A helical minibinder against a bacterial SCP2 domain

The chemical problem at this site was how to cover a surface rich in leucine, methionine and valine while also meeting the glutamines, charges and backbone groups around it. The target was an SCP2 domain-containing protein from an Actinomycetes bacterium.

Target sequence: MAHDFLSPEWLEAARQIRESLGDIGPAPVELVMNLIVTEVPFSSQEIQANLDTRVGTLVLEEGHAADPHLTVTITWATAKALLIDGQPQAAMSAFMAGKIRVEGDMSKLVALQNQKPDPRAEQVLSRLKQITS

Starting binder, 74 residues: SPPSLSAKYRQRFFLFILRMAALANNGGSSEEAVEVFEEFEEVLEEEDEEDEEDRRYLLRLMRAMLRYFIRANQ

Predicted structure:
Amino acid sequence: MAHDFLSPEWLEAARQIRESLGDIGPAPVELVMNLIVTEVPFSSQEIQANLDTRVGTLVLEEGHAADPHLTVTITWATAKALLIDGQPQAAMSAFMAGKIRVEGDMSKLVALQNQKPDPRAEQVLSRLKQITS
Amino acid sequence: SPPSLSAKYRQRFFLFILRMAALANNGGSSEEAVEVFEEFEEVLEEEDEEDEEDRRYLLRLMRAMLRYFIRANQ
Repeated sequence: MAHDFLSPEWLEAARQIRESLGDIGPAPVELVMNLIVTEVPFSSQEIQANLDTRVGTLVLEEGHAADPHLTVTITWATAKALLIDGQPQAAMSAFMAGKIRVEGDMSKLVALQNQKPDPRAEQVLSRLKQITS
Repeated sequence: SPPSLSAKYRQRFFLFILRMAALANNGGSSEEAVEVFEEFEEVLEEEDEEDEEDRRYLLRLMRAMLRYFIRANQ
């Protein structure tokens, strides 16, 4: 069953995908990133979400963590293009238009960029694509 | 339809965009942006690669973003 990206139904399905991973093990780099998702096509309100990067896949949860390392403001279309569709040109265009804002402690980003990819990342992404309209 | 990046390259590109946006938000220099690009160029060279086409495509996009950044900062 497919749902609009970041809809309540989508968030529930994404949570179940995350839970299916079971014990993820210790995170070599822990990054808590809050997202403010703007220009949502099905809501007049921004969506507050967070990313857990411990698996190496970017799995979204609803709500904001209390003490994030970073807060990122990004449009719904850009987030979908990057995280789900794999369409990097749309994200590049959003950057050039000044539509992506990042606040907080960048040191965790450096550590994360050097982390080896989790071998489960392709499976998780495939499942996320299956639940997204 | 346009090509779709594998999960590892999506993560790399997402992080690159965040690093570049942070520089833009905070008045970062062209020299800092070049350093970020060079870090990611090295990271991508270290990836085992069966997806050489995706890697080359991503590097072209990253380089285009770097050129844009430099032009905006002169």

The binder's first helix made most of the contacts, helped by the loop before it and by the second and third helices. Each step applied a few substitutions to the running best, initially the starting design. All the structures and binding effects described here were computed, and none was measured.

Step 1. P2F, L18D and A22T came first. The binder's Pro2 had grazed the target's Gln87, Leu18 had rested against Met33, Val72, Val102 and Leu109, and Ala22 against Val102 and Met106. The modelled interaction got much weaker, and the starting design stayed. Phe2 made a backbone hydrogen bond to Gln87, but Asp18 kept only Val102 and Thr22 only Met106. The likeliest cost was burying a carboxylate among nonpolar side chains.

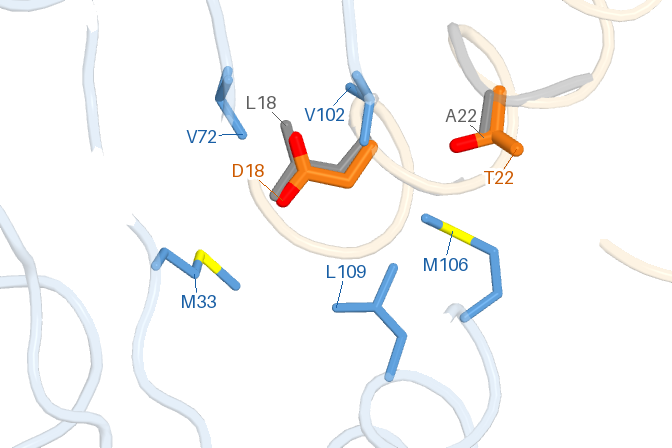
L18D and A22T near the target's Met33, Val72, Val102, Met106 and Leu109, with old side chains gray, new ones orange and target residues blue. Only one of the repeated predictions is pictured each time, with dashes for its possible hydrogen bonds; the text goes by what most predictions agree on, which may be fewer bonds.

Step 2. E39D and F40D changed the binder's second helix, where Glu39 had hydrogen-bonded to the target's Gln113 and Phe40 had leaned on it. The pair was predicted to weaken binding and was dropped. Asp39 made no lasting contact, while Asp40 took over the hydrogen bond. A polar link alone may not have made up for the aromatic ring.

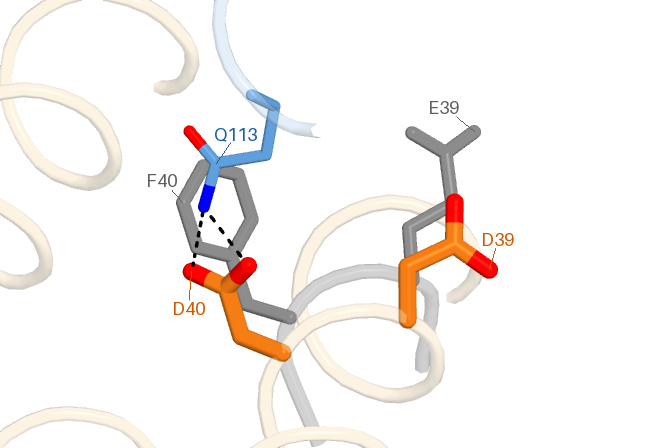
E39D and F40D beside the target's Gln113.

Step 3. Next came L5V, A22L and Y57E. Binder residues Leu5 and Tyr57 had both touched the target's Pro88, with Leu5 also bonded to Gly86 through the backbone, and Ala22 had met Val102 and Met106. Predicted affinity was essentially unchanged, so nothing was kept. Val5 preserved the backbone bond, Leu22 reached further to Glu103 and Gly104, and Glu57 lost contact. Gains and losses may have cancelled.

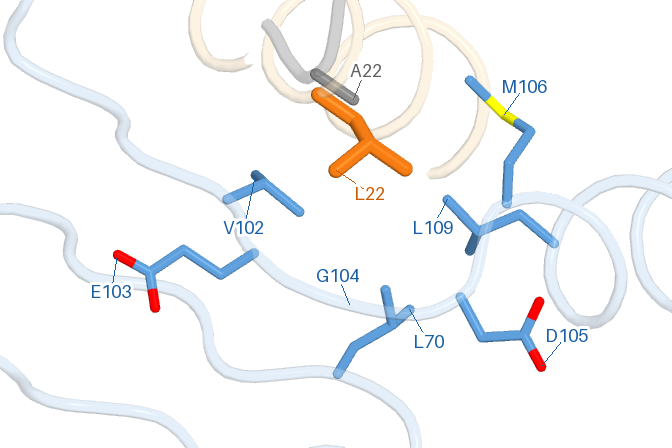
A22L beside the target's Val102, Glu103, Gly104 and Met106.

Step 4. L18V shortened the binder side chain that had lain among the target's Met33, Val72, Val102 and Leu109, and Y68H replaced a ring that had touched Met96 and hydrogen-bonded to its backbone. The pair was expected to enhance affinity, and it became the running best. Val18 kept those neighbours except Met33, and His68 reproduced the tyrosine's contacts. Valine suited this oily patch chemically, but the contacts did not explain the gain, and neither substitution was tested alone.

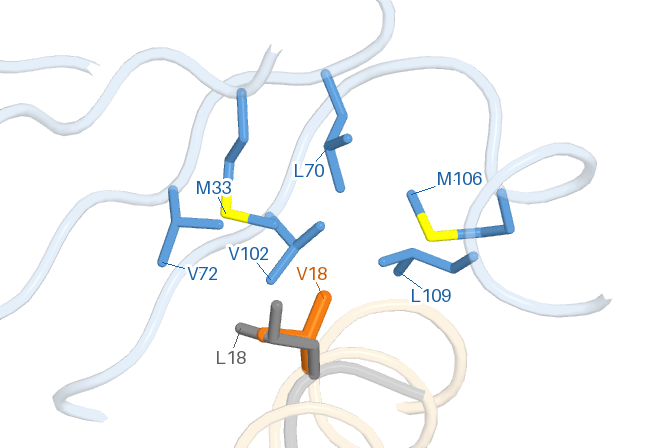
L18V among the target's Met33, Val72, Val102 and Leu109.

Step 5. R10Y, R12L and Y57F followed. The binder's Arg10 had bonded to the backbone of the target's Ile84 and touched Gly86 and Leu125, close to the like charge of Lys129. Arg12 had bonded to the backbones of Gln113 and Gln115, and Tyr57 had met Pro88. Modelled binding held level, and the running best stood. Tyr10 spread along Leu83 to Gly86 and bonded to Gly86 and Lys129, Leu12 only brushed Gln113, and Phe57 kept Pro88. A better fit at position 10 perhaps offset the bonds lost at 12.

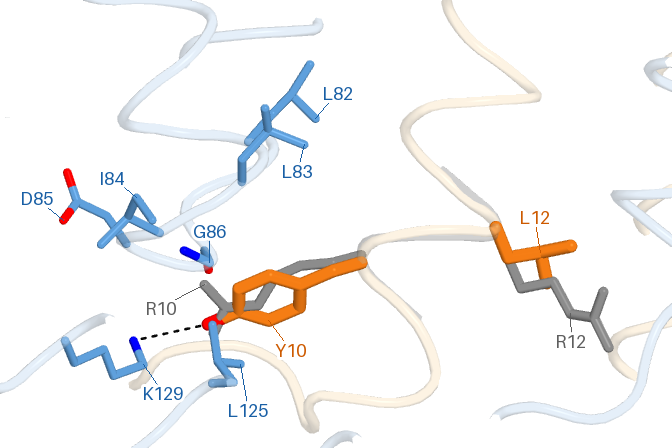
R10Y and R12L, with the target's Leu83, Ile84, Gly86, Leu125 and Lys129.

Step 6. E39T and F40Y revisited the binder residues that had met the target's Gln113, while Y57D removed the ring beside Pro88. No real change in affinity was predicted, and the set was not adopted. Thr39 and Tyr40 both rested on Gln113, and Asp57 had no stable partner. Taken with step 2, this suggested that the ring at 40 mattered more than the hydrogen bond from 39.

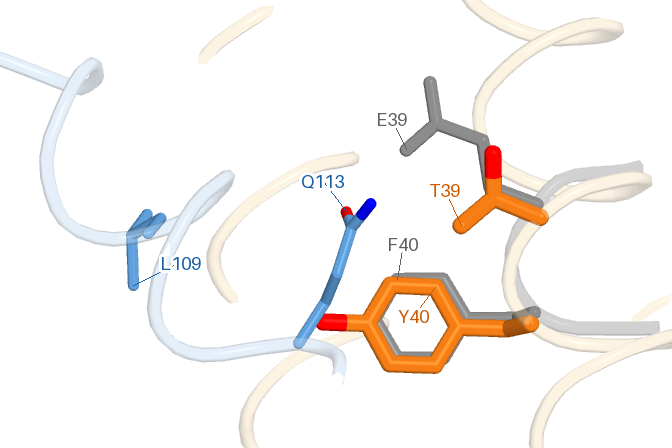
E39T and F40Y near the target's Leu109 and Gln113.

Step 7. F13M, R19E and A64E were tried together. The binder's Phe13 had touched the target's Pro88, Arg19 had lain on Leu109 and bonded to Gln113, and Ala64 had skimmed Met92 and Met96. These substitutions were expected to reduce affinity and were discarded. Met13 added Leu82, Glu19 lost the Gln113 bond, and Glu64 settled against Met92. The missing bond, the missing ring or the charge beside a methionine could each have contributed.

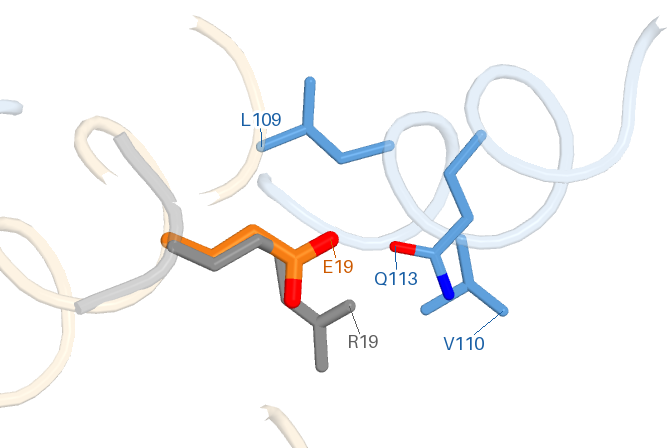
R19E near the target's Leu109, Val110 and Gln113.

Step 8. R19E returned with R10V and F14V. On the target, the binder's Arg19 had met Leu109 and Gln113, Arg10 had met Ile84, Gly86 and Leu125, and Phe14 had reached Met33, Leu51 and Leu82. The modelled interaction stayed about as strong, leaving the running best in place. Both valines touched only Leu82, and Glu19 only Leu109. The thinner contacts did not account for this, though removing the positive charge near Lys129 may have compensated. R19E evidently did not always bring a net loss.

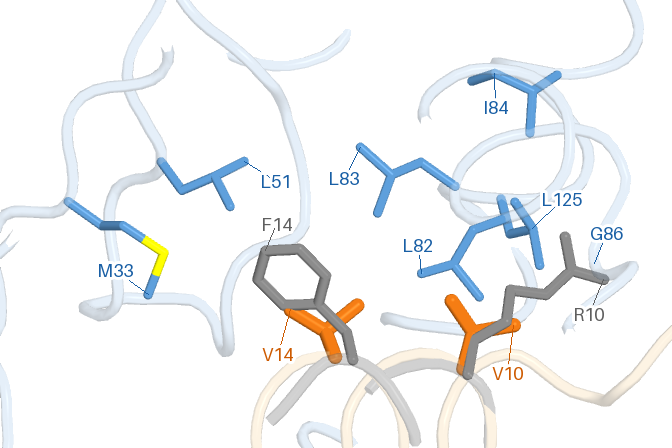
R10V and F14V, with the target's Met33, Leu51, Leu82 and Leu125.

Step 9. R12K and Y57F altered the binder's arginine that had bonded to the target's Gln113 and Gln115 backbones and its tyrosine on Pro88. Predicted binding remained much the same, and neither was carried forward. Lys12 made the same bonds, and Phe57 touched Gln89 as well as Pro88. Lysine could apparently stand in as a donor, and the tyrosine hydroxyl seemed dispensable.

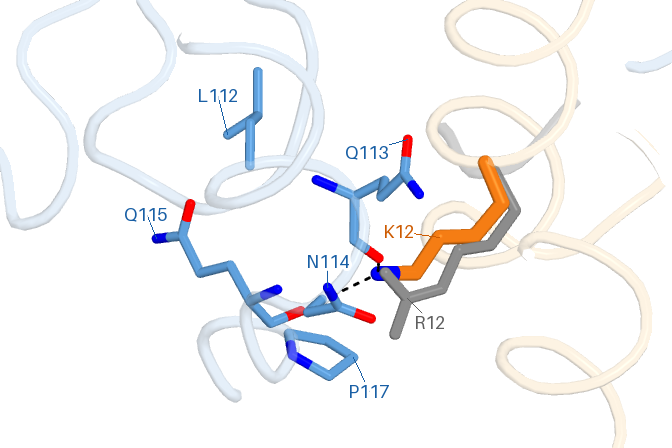
R12K beside the target's Gln113 and Gln115.

Step 10. The substitutions were S4T, A22Q and L58F. The binder's Ser4 had lightly touched the target's Asp85, Gly86, Gln87 and Lys129, Ala22 had met Val102 and Met106, and Leu58 had lacked a steady partner. The modelled interaction got weaker, and the set was rejected. Thr4 lay on Gly86, Gln22 kept the alanine's neighbours, and Phe58 remained out of contact. An amide may have suited that nonpolar spot poorly, but the contacts gave no clear cause.

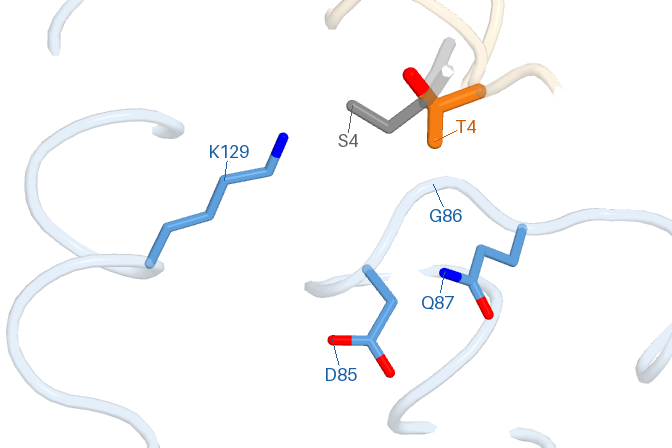
S4T near the target's Asp85, Gly86, Gln87 and Lys129.

Step 11. A21Y enlarged the binder residue that had faced the target's Phe95 and Ile100, and H68M replaced the histidine bonded to the Met96 backbone. The pair was predicted to weaken binding greatly and was abandoned. Tyr21 bonded to the backbones of Ala94 and Phe95, while Met68 lay on Met92, Phe95 and Met96 without a hydrogen bond. The binder's Ile17 lost Ile100 and its Leu61 lost Met92, which suggested that the bulky ring had disturbed the surrounding fit.

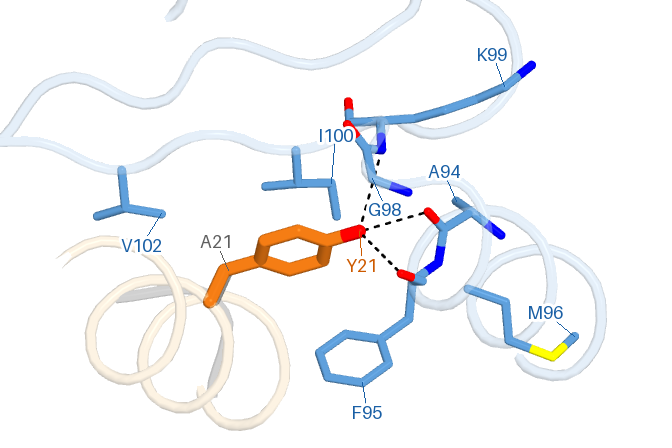
A21Y against the target's Ala94, Phe95 and Ile100.

Step 12. F13L, L15V and R19H all fell in the binder's first helix. Phe13 had touched the target's Pro88, Leu15 had touched Leu112 and Gln113, and Arg19 had met Leu109 and Gln113. Affinity was expected to fall, so the running best stayed. The new residues kept these partners, with Leu13 adding Leu82 and His19 adding Val110, although the binder's Glu39 lost its Gln113 bond. As in step 7, giving up the ring at 13 was a possible cause, as was valine's modest helix propensity.

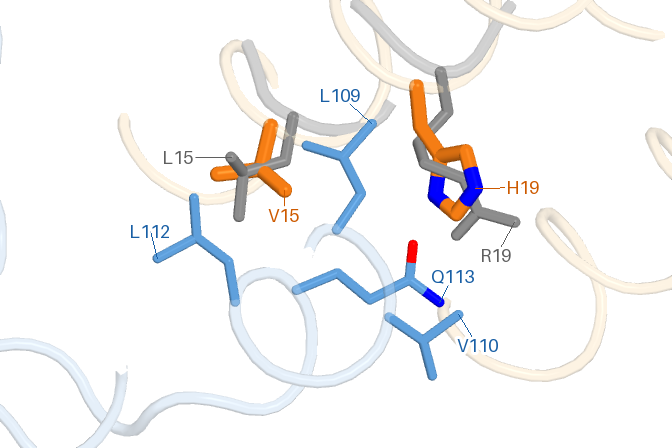
L15V and R19H near the target's Leu109, Val110, Leu112 and Gln113.

Step 13. Then came S6L, R19Q and M65L. The binder's Ser6 had grazed the target's Glu122 and Leu125, Arg19 had met Leu109 and Gln113, and Met65 had lain on Met92 and Phe95. The combination was predicted to weaken binding and was not kept. Leu6 touched Pro88 instead, Gln19 lost the Gln113 bond, and Leu65 held its neighbours. The binder's Ala7 also lost Ala121 and its bond to Glu122, so the start of the helix may have been unseated.

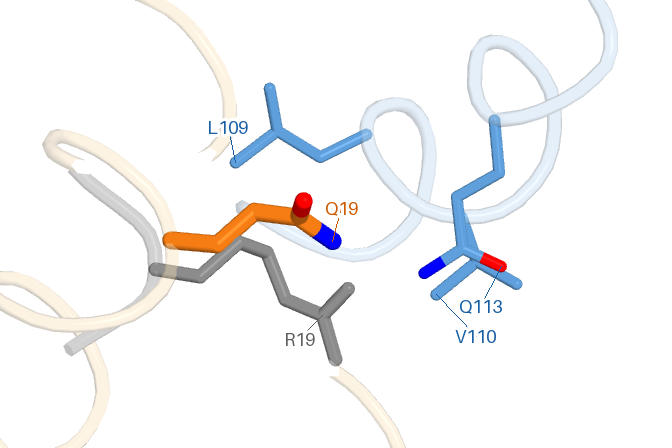
R19Q near the target's Leu109, Val110 and Gln113.

Step 14. R10I, L15Q and I17L were combined. The binder's Arg10 had met the target's Ile84, Gly86 and Leu125 near Lys129, Leu15 had met Leu112 and Gln113, and Ile17 had met Ala91 and Ile100. The modelled interaction got stronger, and this became the running best. Ile10 nestled against Leu82, Leu83, Gly86 and Leu125, Gln15 lay on Leu109 and Gln113, and Leu17 added Phe95. Trading a repelled charge for nonpolar contact plausibly helped, but tyrosine and valine at 10 had brought no net gain, so the credit belonged to the trio.

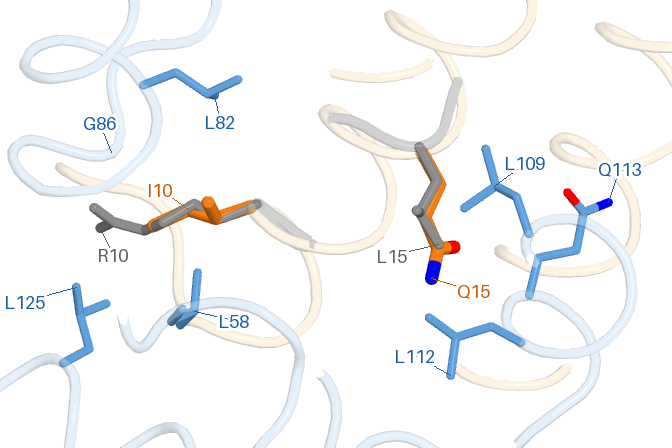
R10I and L15Q, with the target's Leu82, Gly86, Leu109, Gln113 and Leu125.

Step 15. F14Y, E47K and M65A came next. The binder's Phe14 had sat among the target's Met33, Leu51, Leu82 and Leu83, Glu47 on Pro117, and Met65 on Met92 and Phe95. They were expected to reduce affinity sharply and were set aside. The binder shifted, and Tyr14 left Met33 and Leu51 to bond with the backbones of Ala81 and Gln87. Lys47 lost contact, Ala65 kept its neighbours, and the binder's Leu5 lost its bond to Gly86. The hydroxyl probably could not be satisfied in the nonpolar pocket.

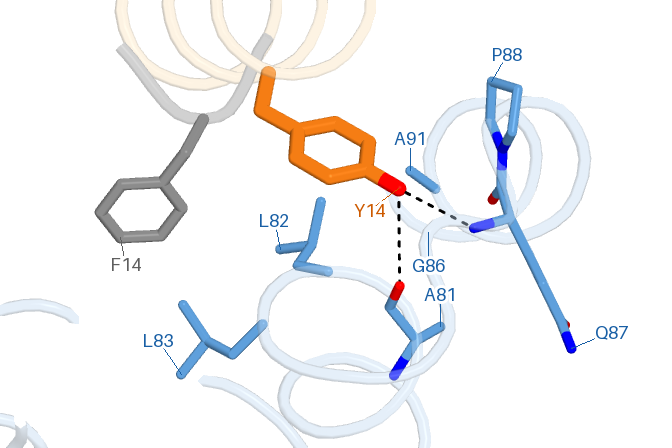
F14Y near the target's Ala81, Leu82, Gly86, Gln87 and Ala91.

Step 16. P2A replaced the binder's proline, which by then touched the target's Gln87 and bonded to it through the backbone, and A21I replaced the alanine facing Phe95 and Ile100. Predicted binding weakened, and the running best was retained. Ala2 lost contact, and Ile21 added Val102 while the binder's Leu17 lost Ala91. This echoed the apparent crowding in step 11, although the loss at Gln87 could also have counted.

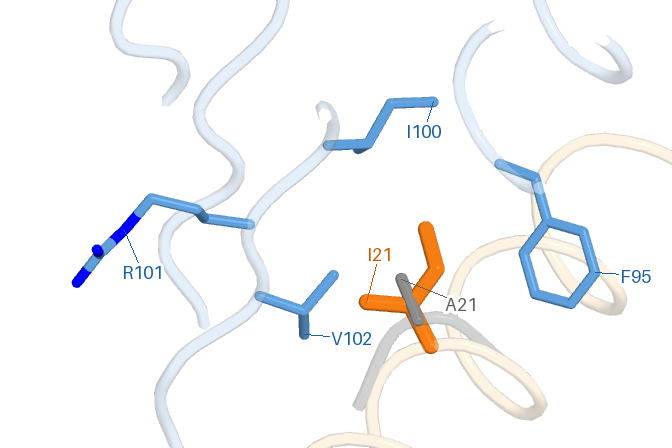
A21I against the target's Phe95, Ile100 and Val102.

Step 17. I10Y and F14R changed binder residues that had shared the target's Leu82 and Leu83, with Ile10 also on Gly86 and Leu125, and Phe14 on Met33 and Leu51. The modelled interaction got far weaker, and both were dropped. Tyr10 bonded to the backbones of Ala81 and Leu82, Arg14 kept only Leu82, and Leu5 again lost Gly86. Since tyrosine at 10 had been tolerated in step 5, the charge at 14 was the likelier cause.

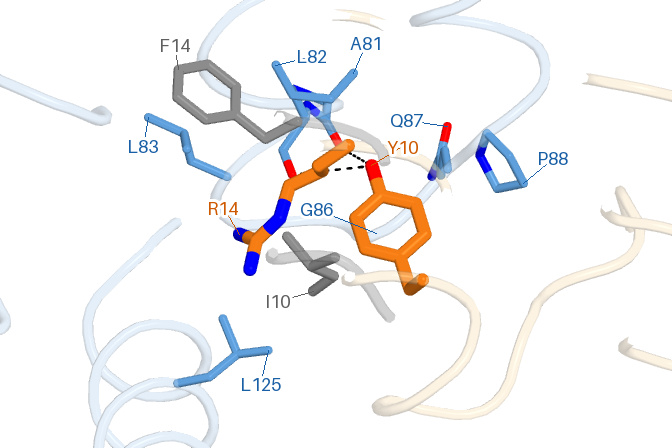
I10Y and F14R near the target's Ala81, Leu82, Leu83, Gly86 and Leu125.

The best design overall was that of step 14, carrying R10I, L15Q, I17L, L18V and Y68H. It was predicted to bind more strongly than the start, with a confidently modelled interface.

Final sequence: SPPSLSAKYIQRFFQFLVRMAALANNGGSSEEAVEVFEEFEEVLEEEDEEDEEDRRYLLRLMRAMLRHFIRANQ

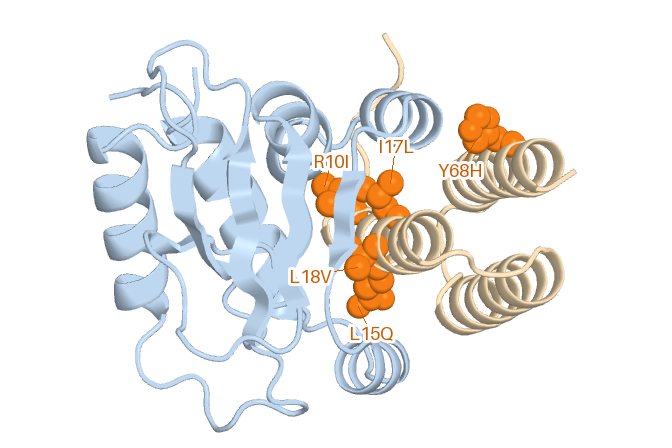
The final complex, with the target pale blue, the binder pale orange and side chains that differ from the start as orange spheres.

The predictions favored a nonpolar face on the binder's first helix: isoleucine at 10 against the target's Leu82, Leu83 and Leu125, phenylalanine at 13 by Pro88 and at 14 by Met33 and Leu51, leucine at 17 and a small alanine at 21 against Phe95 and Ile100, and valine at 18 against Val72, Val102 and Leu109. Around that face, they favored keeping the binder's Leu5 backbone bond to the target's Gly86, Gln15, Arg19 and an aromatic residue at 40 near Gln113, Met65 on Met92 and Phe95, and His68 bonded to Met96. Binder positions 12 and 57 appeared tolerant.

Because substitutions always came in groups, these preferences remained inferences. The clearest things to avoid were a charge at binder position 14 or 18, a hydroxyl on the ring at 14, and bulk at 21, all of which accompanied weaker predicted binding even when new hydrogen bonds formed.